The target, a DUF4304 domain-containing protein, poses a problem of mixed chemistry. Its binding site scatters aromatic rings among acidic and basic side chains, so a partner has to cover greasy surface while accommodating the charges right beside it.

Target sequence: MVASPAKLMNKAIKAELIPALSAAGFAGKHPRFQRFSGGRIHFLSINQNKMGTAFFLEFGHHPRGEKLTAWGEVVPEEKLMLEHVLFTERARLQARKNGYNSMEEDWFSFGAFGPDLAEYSALASSVAGMLPQIEDWFAHQTEGPNVSLNGP

The starting design was a helical minibinder of 68 residues: MMSKKENKEIALELIEKYEKEDMSTDEFAELISDVASELMKEGKINEEMASYLYELVKYPKEIVEILD

Here is the predicted structure of the unmutated complex.
Amino acid sequence: MVASPAKLMNKAIKAELIPALSAAGFAGKHPRFQRFSGGRIHFLSINQNKMGTAFFLEFGHHPRGEKLTAWGEVVPEEKLMLEHVLFTERARLQARKNGYNSMEEDWFSFGAFGPDLAEYSALASSVAGMLPQIEDWFAHQTEGPNVSLNGP
Amino acid sequence: MMSKKENKEIALELIEKYEKEDMSTDEFAELISDVASELMKEGKINEEMASYLYELVKYPKEIVEILD
Repeated sequence: MVASPAKLMNKAIKAELIPALSAAGFAGKHPRFQRFSGGRIHFLSINQNKMGTAFFLEFGHHPRGEKLTAWGEVVPEEKLMLEHVLFTERARLQARKNGYNSMEEDWFSFGAFGPDLAEYSALASSVAGMLPQIEDWFAHQTEGPNVSLNGP
Repeated sequence: MMSKKENKEIALELIEKYEKEDMSTDEFAELISDVASELMKEGKINEEMASYLYELVKYPKEIVEILD
């Protein structure tokens, strides 16, 4: 049997995208990565839909140190994750920019690709080429052609 | 303001409804948005508490753990 699109896409992500994240200083294990920069923690997640046909990258940042939650609980720095960054303070990298809501049709789609790894590798490499837009967002909160803000 | 326990209970109810009613991801996001908006309008949750509900579309397990 032929490997599923999701399996091929993950193989391509591991071969083409994750090395680019590592070169940018991100550490971790697919699908979650982090790095320390400028007194902040930068979080990045590679998120695939349930159907295994599309993905996007989500990222945000938080000051070094602990977080005091809405209920007065302390989350130590080593337990912080992307989800502790407010939803409205995060951004997404997608195939198409949207206004306010993220829809799967705007994600990086691979469900219609064939059984050849080459299409998946080309997509993963293209996404790696968009990492400068993520860097611009971390530095200046700038929206690029592929960076959409999370929003209500 | 709702307690952490109450926020968790709402999150679990939303997850259960999503699974039981065979809802699309977009329908689930809209349901969450409607619920969170109403609770914020009533002064029952703040932006952080609403944020945890918005996360349920993509990170249901992680949010349940955060709210535990």

All structures and outcomes here came from computed predictions, and none was measured. Each variant was compared with the template, meaning the best design up to that point. Substitutions were always in the binder, and target residues are marked as such.

## Variant 1: E62S

With E62S, the predicted affinity of the binder for the target rose. E62, in helix 4, had formed a salt bridge with target R32 and rested against target M81 and E83, which put like charges close together. Serine gave up those contacts and hydrogen-bonded to target E83 instead. A small, neutral side chain probably suited this spot well enough to outweigh the lost salt bridge. This variant became the template.

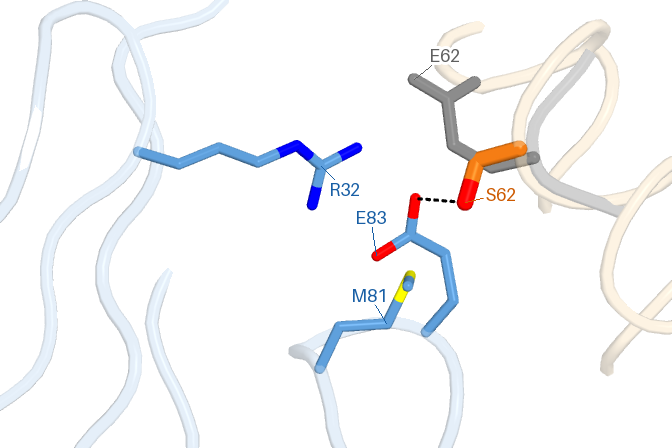
E62S beside target R32, M81 and E83, with the old side chain in gray, the new one in orange and target residues in blue. Dashes in these pictures mark polar contacts in a single prediction; the description keeps to bonds found in a majority of the models.

## Variant 2: S51R

Against the target, S51R made for a far worse binder in the prediction. S51, in helix 3, had hydrogen-bonded to the backbone of target F87. The variant could not be placed reliably, but arginine was plausibly too long for a position so near the target's main chain.

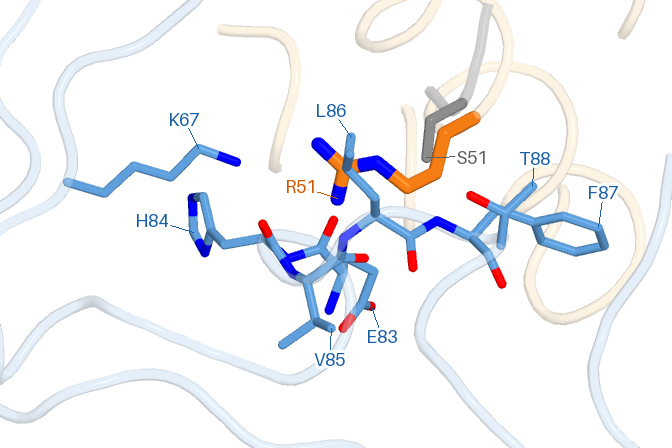
S51R overlaid on the template's pose, near target L86, F87 and T88.

## Variant 3: S62K

The S62K change seemed to hurt predicted binding badly. It removed the hydroxyl that bonded to target E83, and no trustworthy complex emerged. Lysine might look like a natural partner for that acid, but target R32 was also nearby. Since serine beat long side chains of either charge, compactness may have mattered here.

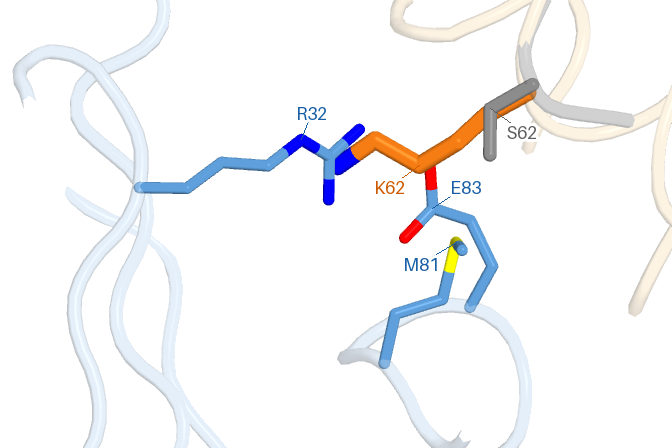
S62K overlaid on the template's pose, with target R32, M81 and E83.

## Variant 4: I66H

With I66H, computed affinity fell steeply. In helix 4, I66 had nestled against target M81, E83 and H84, whereas histidine kept only M81. Contacts elsewhere went too, including the hydrogen bond from binder Y59 to target N47. A flat, polar ring was probably a poor replacement for aliphatic packing.

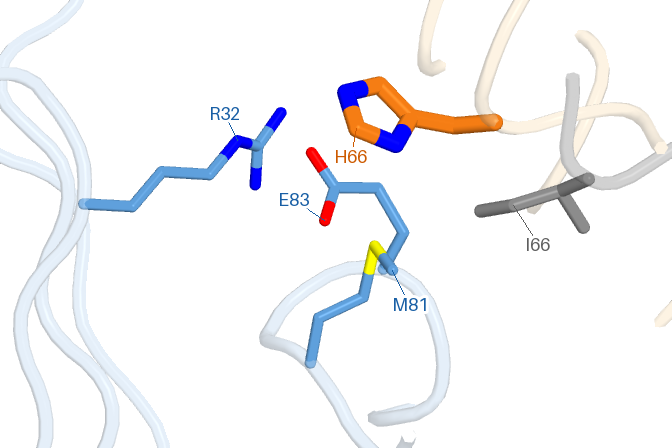
I66H near target R32, M81 and E83, with the template overlaid on the variant's pose.

## Variant 5: E48D and L67M

Together, E48D and L67M made for a much poorer predicted binder, with no dependable pose. E48 had formed a salt bridge with target K67, bonded to the backbone of target A70 and lain against target T69, A70 and L86. Binder L67 had touched target W71. Aspartate may have been too short, or methionine a worse fit against the ring, but the effects could not be separated.

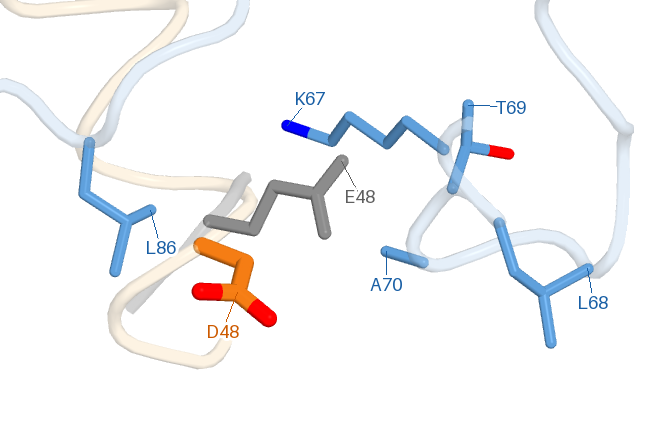
E48D overlaid on the template's pose, with target K67, T69, A70 and L86.

## Variant 6: Y52L

The Y52L change appeared to do serious harm to modelled binding. Y52, in helix 3, had been part of a cluster around target W71. The variant's placement was uncertain, though the result suggests that leucine's hydrophobicity could not stand in for tyrosine's broad ring.

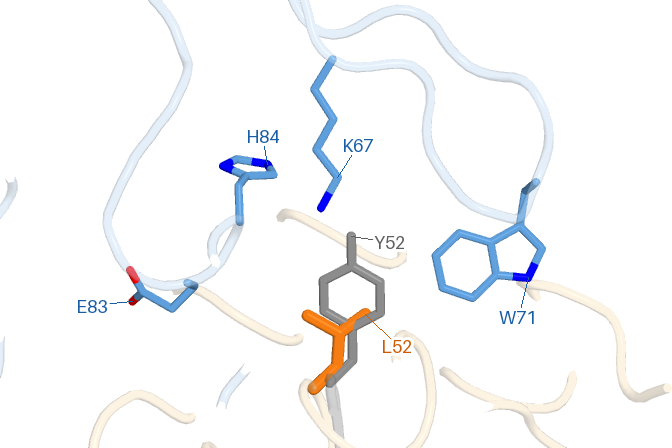
Y52L with target K67, W71, E83 and H84.

## Variant 7: Y59L and I66S

With Y59L and I66S, expected affinity dropped sharply. Y59, in a loop, had hydrogen-bonded to target N47 and E58 while touching target R32 and E83, and I66 had covered the patch around target H84. Leucine lacks the hydroxyl for those bonds, and serine offers little packing surface. Either loss could have been responsible, and no convincing pose was available to inspect.

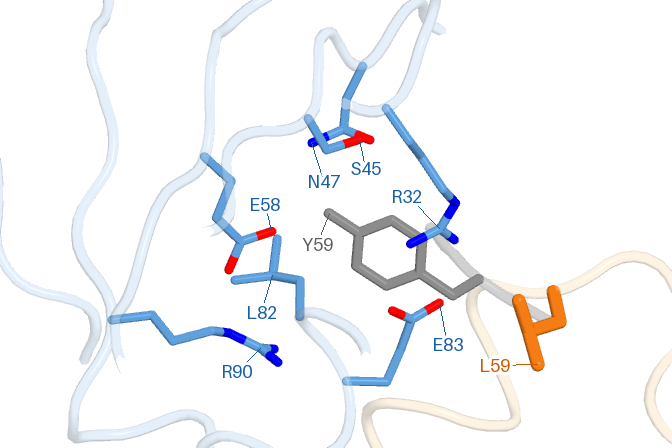
Y59L overlaid on the template's pose, with target R32, N47, E58 and E83.

## Variant 8: K4R

K4R made for a worse binder by prediction. In helix 1, arginine preserved lysine's salt bridge to target E73 and its contact with target W71, but no longer packed against E73. New contacts elsewhere, including binder Y18 against target K50, did not compensate. Lysine may simply have fitted better, although the contacts gave no clear explanation.

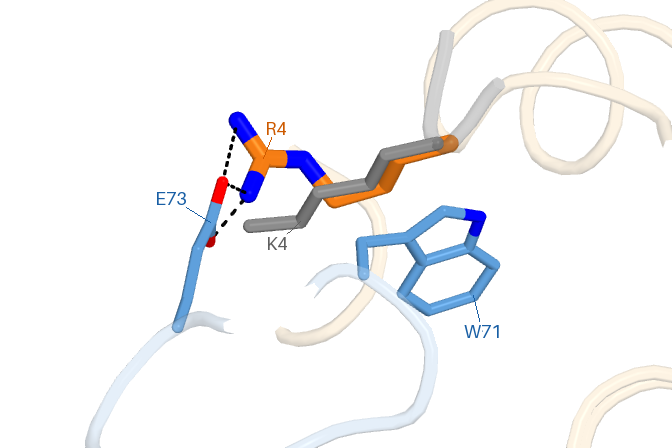
K4R beside target W71 and E73.

## Variant 9: M49G

The M49G change seemed very costly to predicted binding and left the pose unresolved. M49 had leaned on target A70 and W71. Glycine has no side chain to supply that packing, and its flexibility may also have destabilized helix 3.

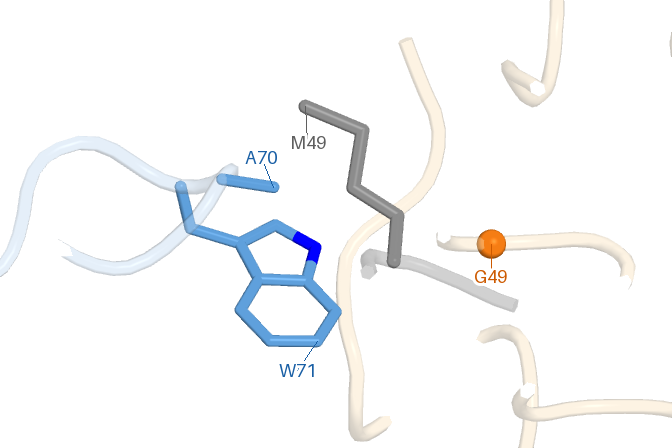
M49G beside target A70 and W71.

## Variant 10: S3V

With S3V, modelled affinity fell a long way, and the binder could not be positioned with confidence. S3, in the N-terminal loop, had only grazed target W71, so the contacts did not explain the loss. One possibility is that valine, which branches close to the backbone, disturbed the loop's shape.

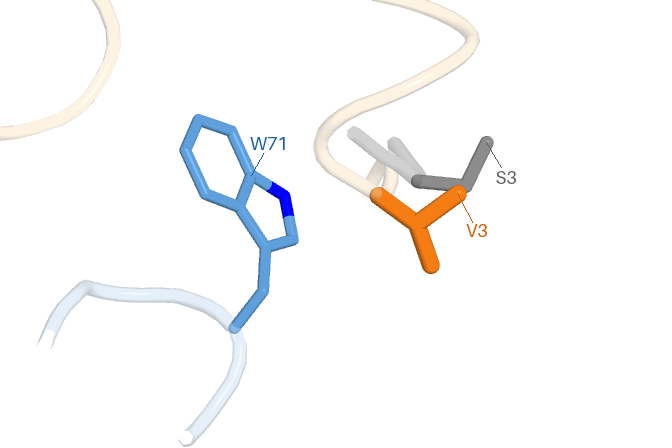
S3V overlaid on the template's pose, near target W71.

## Variant 11: K58F and I66L

Against the target, K58F and I66L made for a better predicted binder. In helix 3, K58 had lain against target F56 and W107. Phenylalanine kept both and reached target N47, plausibly suiting these aromatic neighbors better than a charged chain did. Of isoleucine's partners, L66 retained only target H84.

Elsewhere, binder Y18 and M23 gained contacts with target K50, while binder T25 lost a hydrogen bond to target E104. Neither substitution was tested alone, so the credit belongs to the pair. Both joined E62S in the template.

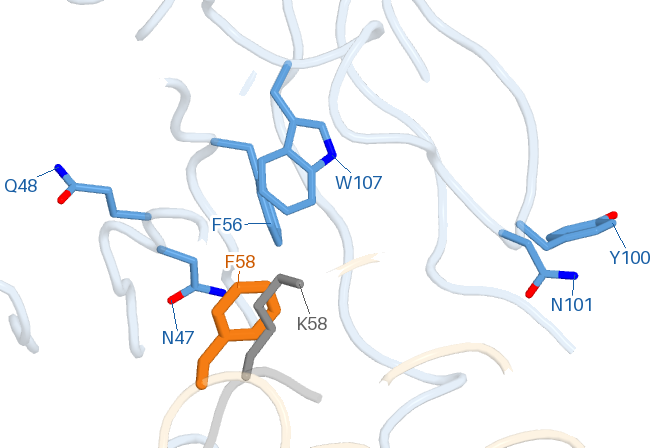
K58F with target N47, F56 and W107.

## Variant 12: T25R

The T25R change appeared to weaken computed binding. In helix 2, T25 had touched target N49 and hydrogen-bonded to the backbone of target K50. Arginine instead made a salt bridge with target E104 and contacted target W107, while binder Y18 and M23 lost their contacts with target K50. The new charge pair apparently did not repay the disruption of a close-fitting network.

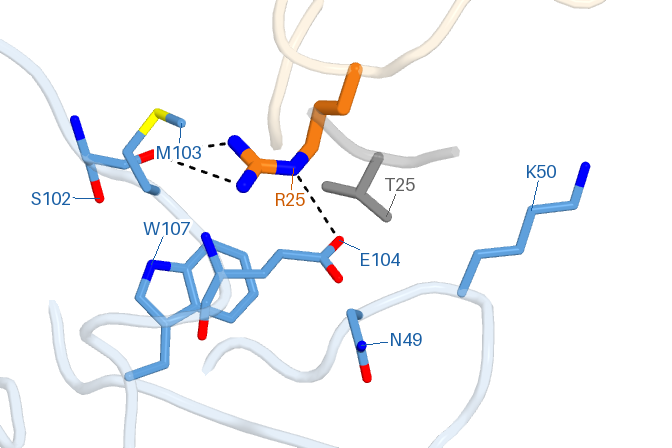
T25R with target N49, K50, E104 and W107.

## Variant 13: E48H

With E48H, predicted affinity plunged. Histidine still touched target L86, but the salt bridge to target K67, the hydrogen bond to target A70's backbone and the packing against target T69 and A70 all disappeared. Binder M49 also came away from target A70. This lone substitution suggested that glutamate's charge and shape were important here.

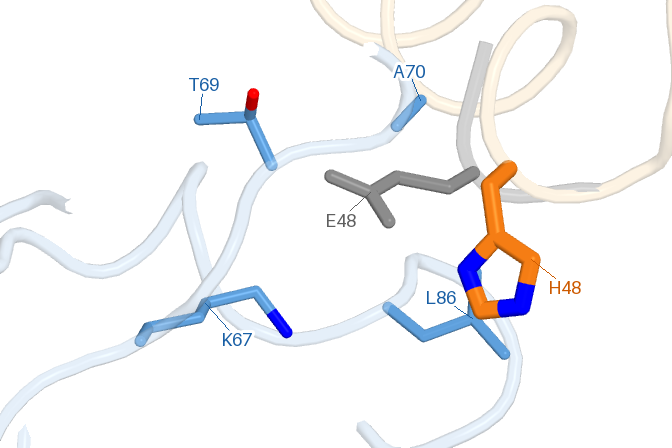
E48H with target K67, T69, A70 and L86.

## Variant 14: K4R

On the updated template, K4R again made for a worse modelled binder. As before, arginine kept the contact with target W71 and the salt bridge with target E73 but lost the packing against E73. An added backbone hydrogen bond from binder Y18 to target K50 did not rescue it. The repeat supported the idea that shape mattered as well as charge.

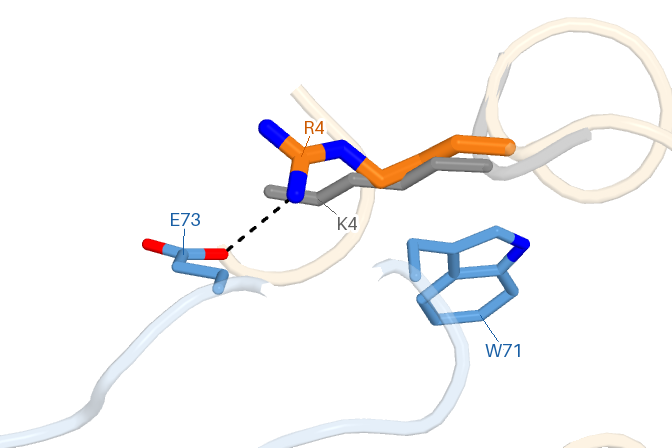
K4R next to target W71 and E73.

## Variant 15: Y59Q

The Y59Q change seemed to hurt predicted binding. In this template, Y59 had rested on target R32 and S45 and hydrogen-bonded to target N47. Glutamine formed hydrogen bonds to each of them but lacked the packing, and binder M23 and T25 lost their bonds to target K50 as other contacts shifted. Extra hydrogen bonding apparently could not replace the ring.

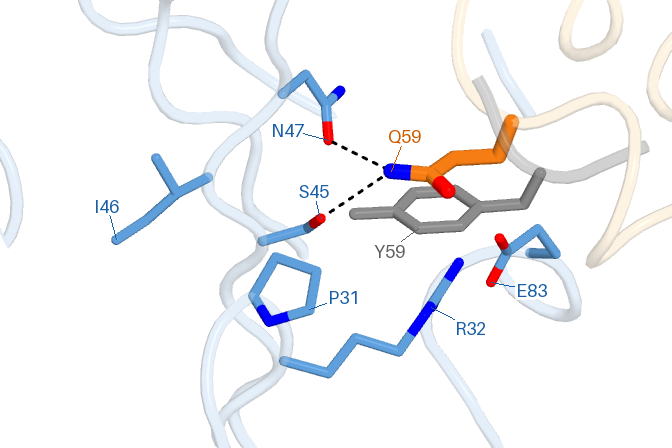
Y59Q with target R32, S45 and N47.

## Variant 16: E55D

With E55D, computed affinity rose greatly. This helix 3 residue kept the same relationships: a salt bridge with target R90, packing against target E83 and a like charge nearby in target E58. Its own contacts therefore did not explain the gain.

The shorter acid may have let the binder settle more closely, since binder Y18 gained a backbone hydrogen bond to target K50, and binder T25 and Y59 gained packing against target E104 and N47, respectively. E55D was carried into the template.

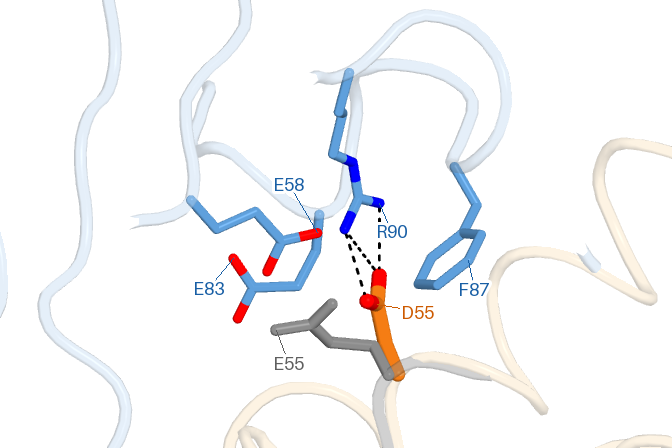
E55D with target E58, E83, F87 and R90.

## Variant 17: S3M

S3M made for an essentially unchanged binder in the prediction and was not kept. Like serine, methionine only brushed target W71. Its tolerance argued against bulk as valine's problem and was consistent with an effect of branching near the backbone.

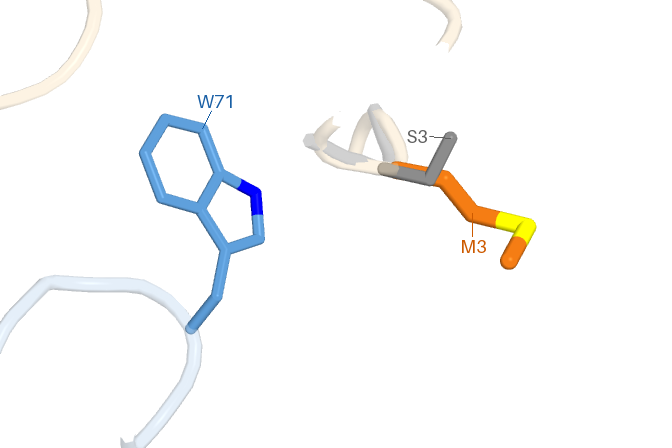
S3M near target W71.

## Variant 18: M23L

The M23L change seemed to do next to nothing for predicted binding. This loop residue bonded to target K50 through its backbone, which leucine could also do. Binder D22 gained a salt bridge with target K50, perhaps offsetting losses such as binder Y18's backbone bond to that lysine. The template kept methionine.

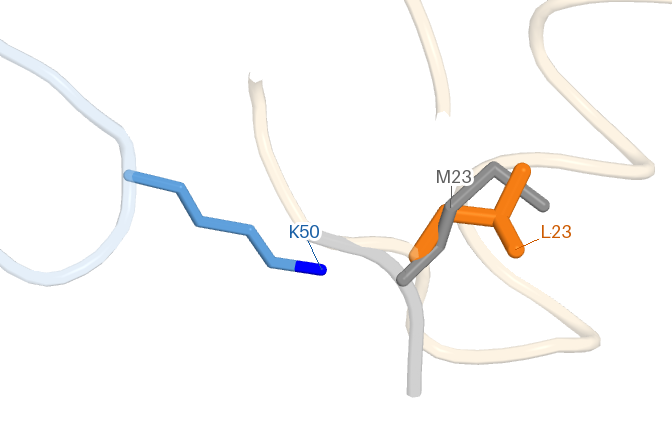
M23L beside target K50.

## The resulting design

The best design combined E62S, K58F, I66L and E55D, and was predicted to bind far better than the start, with a confidently modelled interface.

Final sequence: MMSKKENKEIALELIEKYEKEDMSTDEFAELISDVASELMKEGKINEEMASYLYDLVFYPKSIVELLD

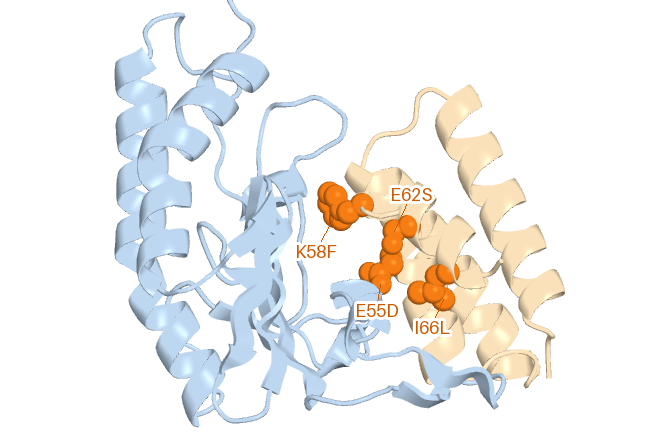
The whole final complex, with the target in pale blue, the binder in pale orange and side chains that differ from the start as orange spheres.

## What this target wants

The predictions favored a binder built around helix 3. At one end, binder M49 and Y52 covered target W71, helped by K4, N7 and L67 from other binder helices. Methionine at 49 and an aromatic ring at 52 were preferred to the smaller replacements tried, and lysine beat arginine at 4. Binder position 48 favored glutamate, reaching target K67 and A70, while position 51 favored a small hydrogen-bonding residue against the target's backbone.

Further along the binder, the models preferred a short acid at 55 facing target R90, tyrosine at 59 for both packing and hydrogen bonds, and a small, neutral serine at 62 beside target E83. Phenylalanine at 58, against target F56 and W107, was favored together with an aliphatic leucine at 66. In helix 2, a compact threonine at 25 suited the target's N49 and K50 loop.

The predictions argued against long, charged side chains at binder positions 25, 51 and 62, histidine at 48 or 66, and valine at 3. An added salt bridge or hydrogen bond was no guarantee of better predicted binding when it came at the cost of the surrounding fit.